# A minibinder along the strand edge of a Bacillota esterase

A tyrosine marks one end of the binding site on this putative esterase from Bacillota. It sits on a strand whose backbone is open to pairing, beside a helical surface that mixes polar, charged and hydrophobic side chains. All structures and binding effects described here are computed, not measured, and may be mistaken.

Target sequence: MNINPYQHHAKYYETDQMGIIHHSNYIRWFEEARIDFMNQIGLTYKTMEEEGIISPVLEINCKYLKMMYFDDIATIKLKISSYTGVRFTFEYEIYNQNKQLCTIGSSSHCFMNRKNRPISLKKLKPEFDELFKKLLAK

Starting binder, 82 residues: GRRFFLAGRAVRALSPSARRIGPGELELRFRFEVLDADGRPTPLELTVTVRIPDPDPDNDADAIARSFFREYERIARFRRDR

Predicted structure:
Amino acid sequence: MNINPYQHHAKYYETDQMGIIHHSNYIRWFEEARIDFMNQIGLTYKTMEEEGIISPVLEINCKYLKMMYFDDIATIKLKISSYTGVRFTFEYEIYNQNKQLCTIGSSSHCFMNRKNRPISLKKLKPEFDELFKKLLAK
Amino acid sequence: GRRFFLAGRAVRALSPSARRIGPGELELRFRFEVLDADGRPTPLELTVTVRIPDPDPDNDADAIARSFFREYERIARFRRDR
């Protein structure tokens, strides 16, 4: 399964007066990339919610390596770097239009039911479990 | 603390912190407790950790963390209110 990187065109409202992207926007860009990734694999957050599965974010790490500016085109690559059936981790890389690495990050997630109790996909949704196993990065 | 929305879940911010983790680098930590559908705290917490360059060791690290956190707050509220 081929996953296309998410692209974001940096907007003026994301910048300071000098045209530098505020660091907080990268967390939003991670979220947009996650949504796009889940859409591409056919496991949308809407589909998961309809099935009674909630996937909260537990931790986000972000390391800023290079500034990005208004009108830059960010390419956000992400992959699943771990999956246990109950938890999974994304890893992120953001490149500018010159293919320079600007930001790295990670986020950890779990699966829960609507009562906020942890669930295992293997038992409850084996088709989702198989999909995550196939997507686990090598 | 104020409410935010993260990954479709309501959260409440806890006190942010900062520390220097080497010459020219700060680690900022923003902690959030996850809320249920009724707005009550759950045992889940979210931590956002950001590492940024800050070459001047005399800068007020806590002020930097508060400034950075205000931007997160603004972004999260903007998404919720649309």

The binder lays its fourth strand along the target strand running from Leu58 to that tyrosine, Tyr64, with binder Thr47, Thr49 and Arg51 supplying backbone hydrogen bonds. The binder's helix faces the target stretch from His22 to Glu31. Every mutation is in the binder, and each variant is compared with the parent sequence, meaning the best design up to that point.

## 1. L44V

L44V, on the fourth strand, is predicted to bind worse. Leu44 rests against target Met112 in the parent sequence, and the shorter, beta-branched valine may fail to reach it. The variant has no reliable modelled placement, so its contacts cannot confirm this. Leucine stays.

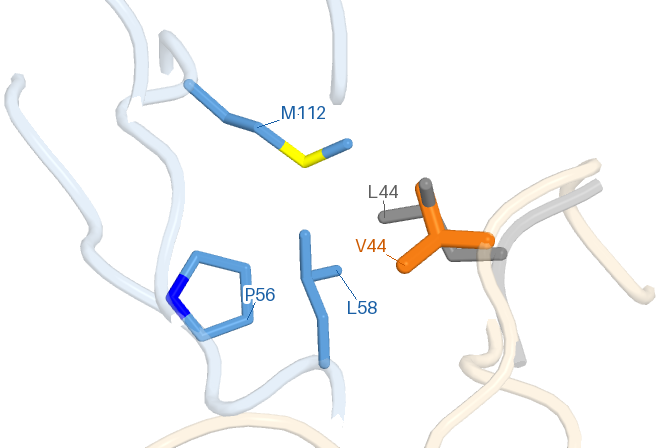
L44V, with the old side chain in gray, the new one in orange, and target Pro56, Leu58 and Met112 in blue. In every panel, a dashed line is a polar contact in that particular model; only those that persist from model to model count as bonds in the text.

## 2. P53L

With P53L, at the other end of the same strand, predicted affinity falls. Pro53 lies against target Tyr64, whereas the leucine variant cannot be positioned with confidence. Proline both restrains the backbone and fits well against aromatic rings, and leucine probably gives up some of that. Proline is kept.

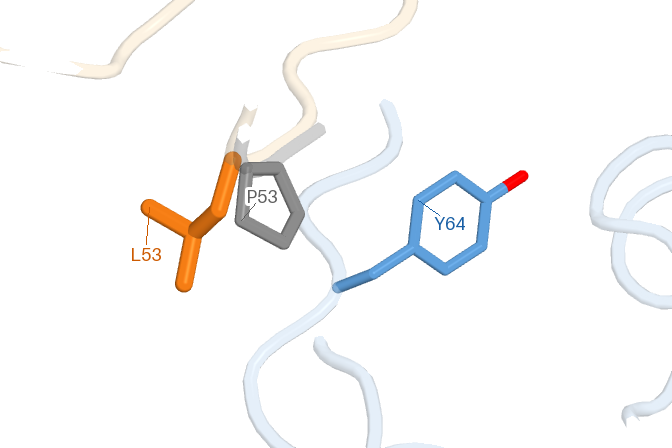
P53L beside target Tyr64.

## 3. R9E

R9E, on the second strand, leaves predicted affinity about the same. Arg9 hydrogen bonds to target Asn116, while glutamate instead touches target Pro56 and bonds to the backbone of Val57. One set of contacts seems to compensate for the other despite the charge reversal, and the parent sequence stands.

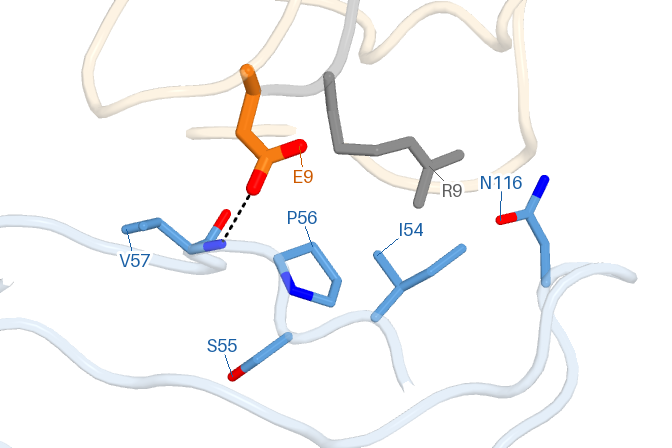
R9E among target Pro56, Val57 and Asn116.

## 4. L46F

L46F gives a poorer predicted binder. On the fourth strand, Leu46 nestles against target Val57, Leu58, Glu59 and Ile60. No dependable complex emerges with phenylalanine, but a rigid ring could plausibly be too bulky this close to the paired backbones. The mutation is dropped.

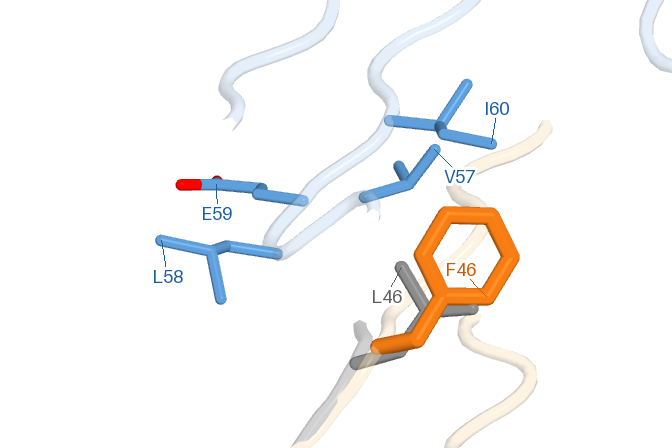
L46F, with the variant laid onto the parent's pose, near target Val57, Leu58, Glu59 and Ile60.

## 5. R9F and I75L

Combining R9F with the helix mutation I75L is computed to be unfavorable. In the parent sequence, Arg9 bonds to target Asn116 and Ile75 touches target Ser24 and Asn25; the variant's placement is uncertain. Phenylalanine cannot make arginine's side-chain hydrogen bond, which may matter, but the effects of the two mutations cannot be separated. Neither is retained.

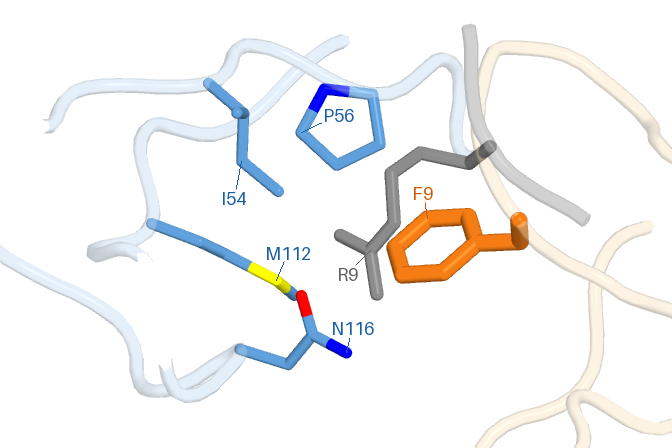
R9F with target Ile54, Pro56, Met112 and Asn116.

## 6. R9Q

R9Q is predicted to bind better and enters the parent sequence. In place of arginine's bond to target Asn116, Gln9 lies against target Val57 and hydrogen bonds to its backbone. Glutamate also reached that backbone without a gain, so the advantage may come from the neutral amide, which is cheaper to remove from water, or from its fit against Val57.

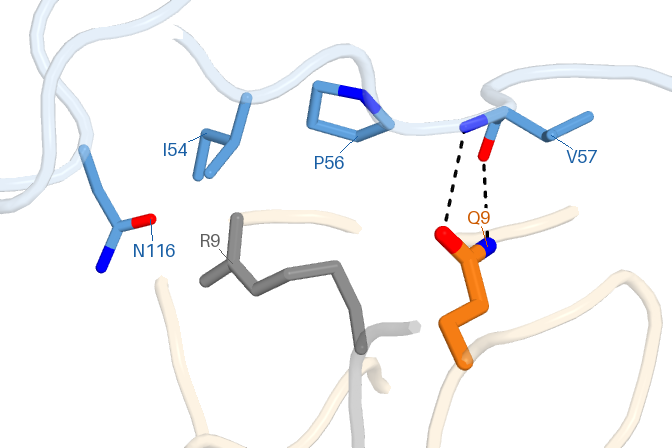
R9Q alongside target Ile54, Pro56, Val57 and Asn116.

## 7. L46Y

With L46Y, predicted affinity falls sharply. Leucine's seat against target Val57 through Ile60 gives way to a complex too uncertain to interpret. As with phenylalanine, the ring probably fits poorly, and burying a hydroxyl without a partner could add to the cost. Leu46 remains.

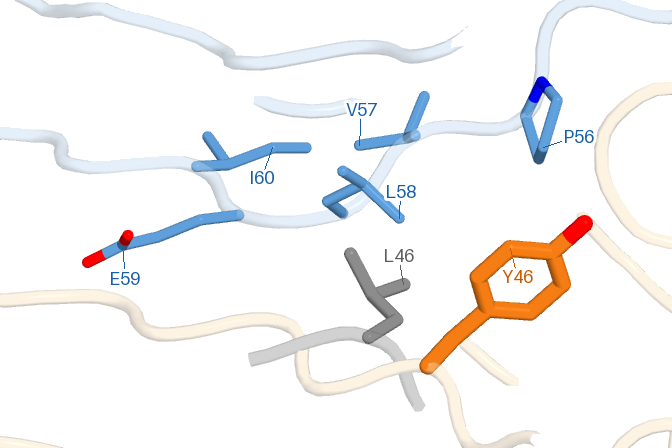
L46Y against the target segment from Pro56 to Ile60.

## 8. I75E

I75E, on the helix, is computed to be favorable and is carried forward. In this parent, Ile75 touches target Asn25 and Arg28; Glu75 still lies along Arg28 and also forms a salt bridge with it.

The surroundings adjust too. Binder Glu71 gains hydrogen bonds with target His22 and Ser24, binder Phe68 meets target Tyr64, and binder Ile52 leaves target His23. Charge pairing may contribute, but the gain need not come from the salt bridge itself.

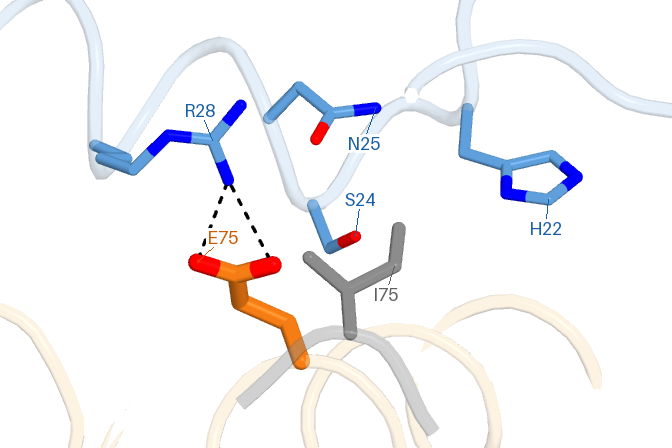
I75E facing target His22, Ser24, Asn25 and Arg28.

## 9. T47V

T47V is computed to be roughly neutral and is not adopted. Valine makes the same backbone hydrogen bonds to target Leu58 and Ile60 as threonine, although binder Leu46 loses touch with target Leu58, and binder Phe68 with target Tyr64. Both side chains are beta-branched and suit a strand, which seems sufficient where the backbone does the binding.

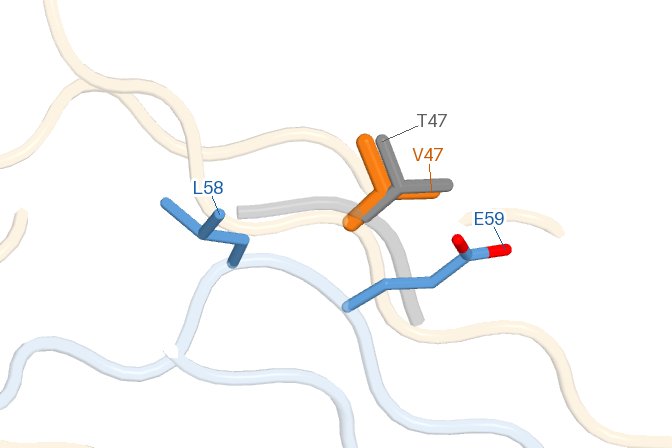
T47V across from target Leu58 and Glu59.

## 10. E45R

E45R, also on the fourth strand, is predicted to bind about as well as the parent sequence. Either side chain only grazes target Val57 and Leu58, which probably explains why its charge matters so little. Contacts shift elsewhere, with binder Tyr72 reaching target Ile27 and binder Glu71 losing its bond to target His22. Glu45 stays.

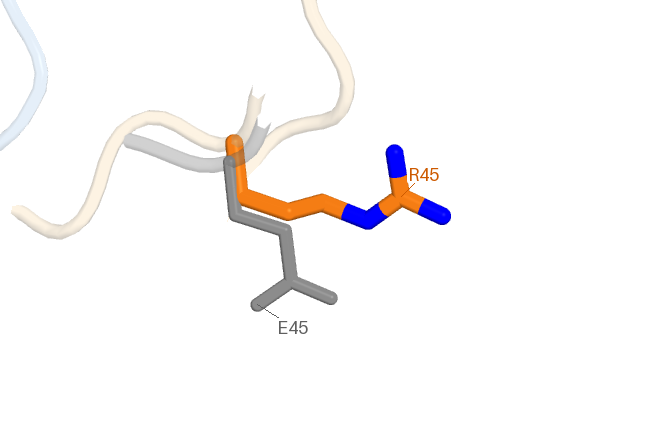
E45R, with no target residue near enough to be drawn.

## 11. V50L

With V50L, predicted affinity rises, and the variant becomes the parent sequence. Val50, on the fourth strand, contacts target Tyr64, while the longer leucine reaches both Tyr64 and His23. It plausibly fills space between the target's strand and helical surface. Nearby, binder Tyr72 gains contact with target His23 and Ile27, while binder Phe68 leaves target Tyr64 and binder Glu71 loses its hydrogen bonds, so wider repacking may play a part.

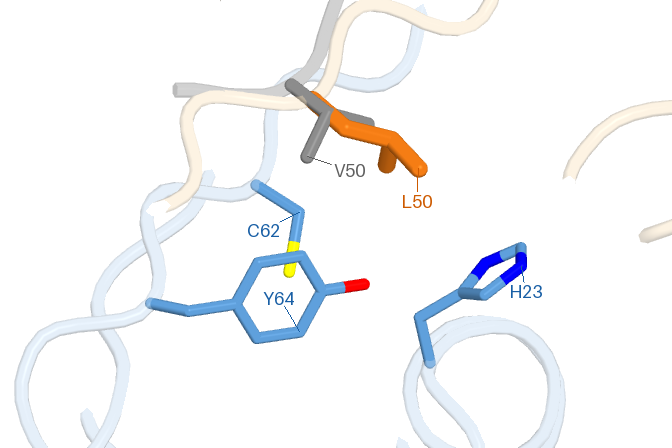
V50L near target His23, Cys62 and Tyr64.

## 12. E71R

E71R, on the helix, makes little difference to predicted affinity. Glu71 now only skims target His22, His23 and Ser24, whereas arginine leans on His22 and forms a salt bridge with target Asp16. Among other shifts, the salt bridge from binder Glu25 to target Lys63 disappears, and binder Leu50 and Tyr72 lose target His23. Gains and losses may cancel, and glutamate is kept.

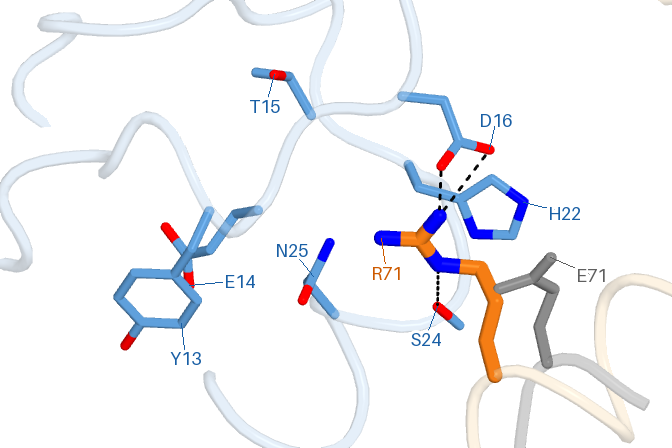
E71R with nearby target residues including Asp16, His22 and Ser24.

## 13. F68H and Y72F

Together, the helix mutations F68H and Y72F give a better predicted binder, and both are retained. Phe68 lies against target His23 with a hydrogen bond involving the backbone; His68 keeps the packing and hydrogen bonds to His23, now offering a polar ring. Phe72 preserves tyrosine's contacts with target Ser24 and Ile27 but releases His23.

Among the accompanying changes, binder Val48 meets target Ile27, and binder Ile52 replaces Leu50 against target His23. A polar ring by the histidine and a nonpolar ring by the isoleucine make chemical sense, though neither mutation can be credited alone.

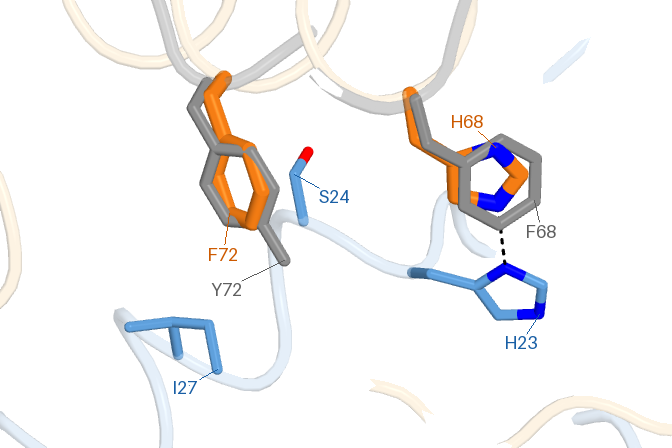
F68H and Y72F opposite target His23, Ser24 and Ile27.

## 14. L46R and P53L

L46R with P53L is predicted to bind far worse, and both are discarded. Arg46 bonds to the backbone of target Val57 and touches Leu58, but lacks leucine's packing against Val57, Glu59 and Ile60. Leu53 scarcely reaches target Tyr64, where proline sat closely. Binder Ala7, Gly8 and Gln9 also lose their hydrogen bonds to target Arg34, Glu31 and Val57, respectively.

P53L was already unfavorable alone in an earlier parent. Placing a charge in the hydrophobic seat of Leu46 probably compounds the damage.

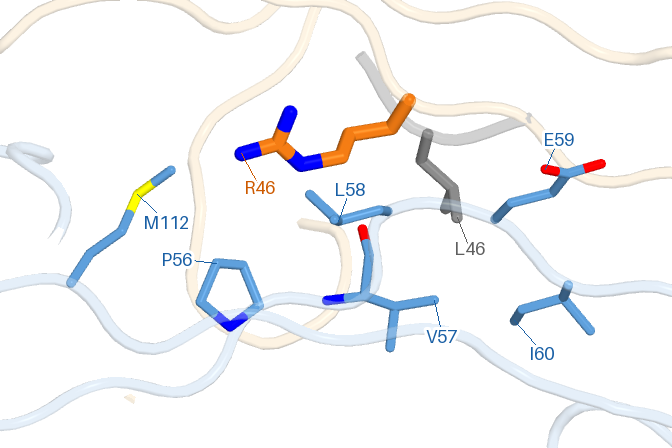
L46R beside target Pro56 through Ile60 and Met112.

## 15. E75L

E75L is a comparable predicted binder, so the parent sequence keeps glutamate. Leucine gives up the salt bridge and packing with target Arg28 and settles against target Ser24 and Asn25, while binder Ala7 regains target Val57. The salt bridge therefore appears dispensable in this background, perhaps because other packing substitutes for it.

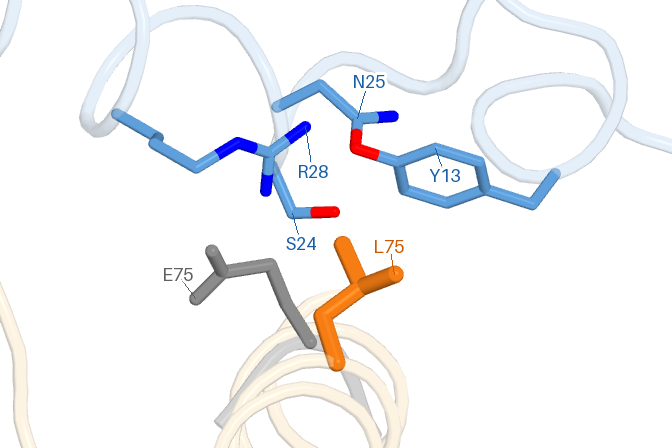
E75L among target Tyr13, Ser24, Asn25 and Arg28.

## 16. I21V and H68A

The pair I21V and H68A is computed to be unfavorable and is not kept. Binder position 21, on the second strand, makes no persistent target contact with either side chain. Ala68, however, loses both the hydrogen bond and the packing that histidine makes with target His23. That loss is the likelier cause, although an effect of I21V on the binder's fold cannot be excluded.

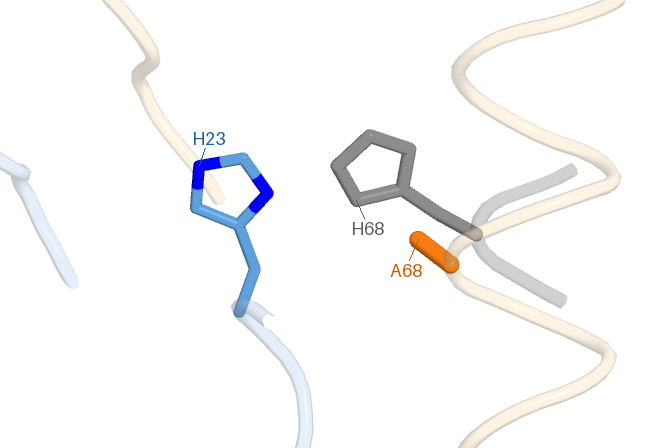
H68A next to target His23.

## 17. F78I

With F78I, predicted affinity holds roughly steady. Neither residue at this helix position engages the target consistently, which probably accounts for the tolerance. Binder Glu75 picks up a hydrogen bond to target Ser24 without evident benefit, and Phe78 remains.

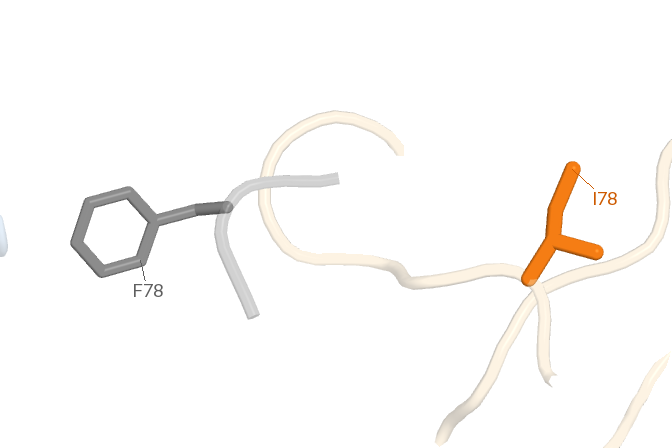
F78I, with the old binder laid onto the new pose and no target residue close enough to draw.

## 18. G8P

G8P, in the loop after the first strand, is computed to be strongly unfavorable. Gly8 makes a backbone hydrogen bond to target Glu31, whereas proline contacts target Ile54 instead. Proline has no amide hydrogen and cannot adopt many of glycine's conformations, so it probably reshapes the loop.

Binder Ala7 also loses its bond to target Arg34, and binder Val48 leaves target Ile27. New contacts from binder Phe5 to target Ile27 and binder Gln9 to target Pro56 apparently do not compensate. Glycine stays.

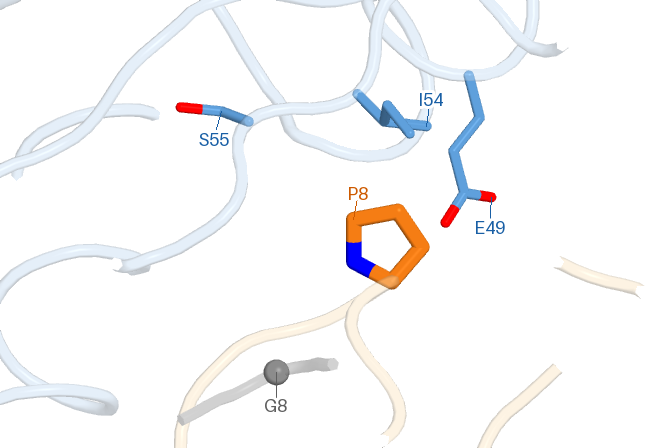
G8P, with the old binder laid onto the new pose, near target Glu49, Ile54 and Ser55.

## The resulting design

The best design is variant 13, which carries R9Q, V50L, F68H, Y72F and I75E. It is predicted to bind far better than the starting binder, and its interface is modelled with confidence.

Final sequence: GRRFFLAGQAVRALSPSARRIGPGELELRFRFEVLDADGRPTPLELTVTLRIPDPDPDNDADAIARSHFREFEREARFRRDR

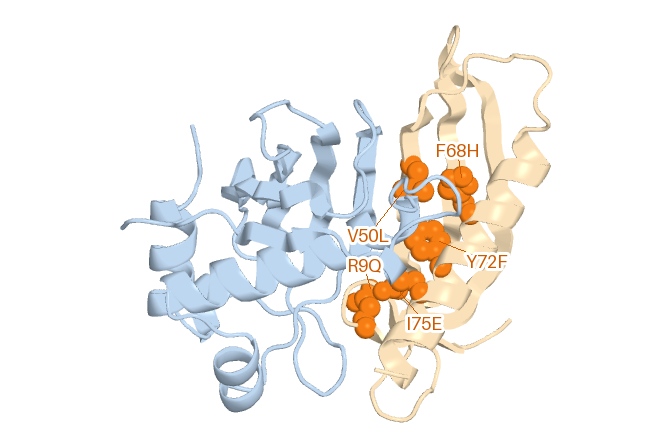
The whole final complex, with the target in pale blue, the binder in pale orange, and side chains that differ from the start as orange spheres.

## What this target wants from a binder

The predictions favor a strand that pairs with target Leu58 through Tyr64 using the backbone of binder positions 47, 49 and 51, with well-fitted nonpolar side chains around it. Binder Leu44 covers target Pro56, Leu58 and Met112, Leu46 sits against target Val57 through Ile60, and Val48 meets target Ile27 and Ile60. Binder Leu50, Ile52 and Pro53 gather around target Tyr64, with leucine preferred to valine at position 50.

In and just after the first loop, they favor glycine at binder position 8, which allows the loop's backbone to bond with target Glu31 and Arg34, and a neutral glutamine at position 9 for target Val57. On the helix, the preferred combination is His68 facing target His23 with Phe72 against target Ser24 and Ile27. Binder Glu75 and Arg79 complement target Arg28 and Glu31, although leucine serves about as well at position 75. Charge reversals at binder positions 45 and 71 make little predicted difference, as do T47V and F78I.

The predictions argue against valine at binder position 44, leucine at 53 and, less certainly, alanine at 68. Above all, they favor keeping proline out of position 8, and keeping aromatic rings, and probably arginine, out of position 46.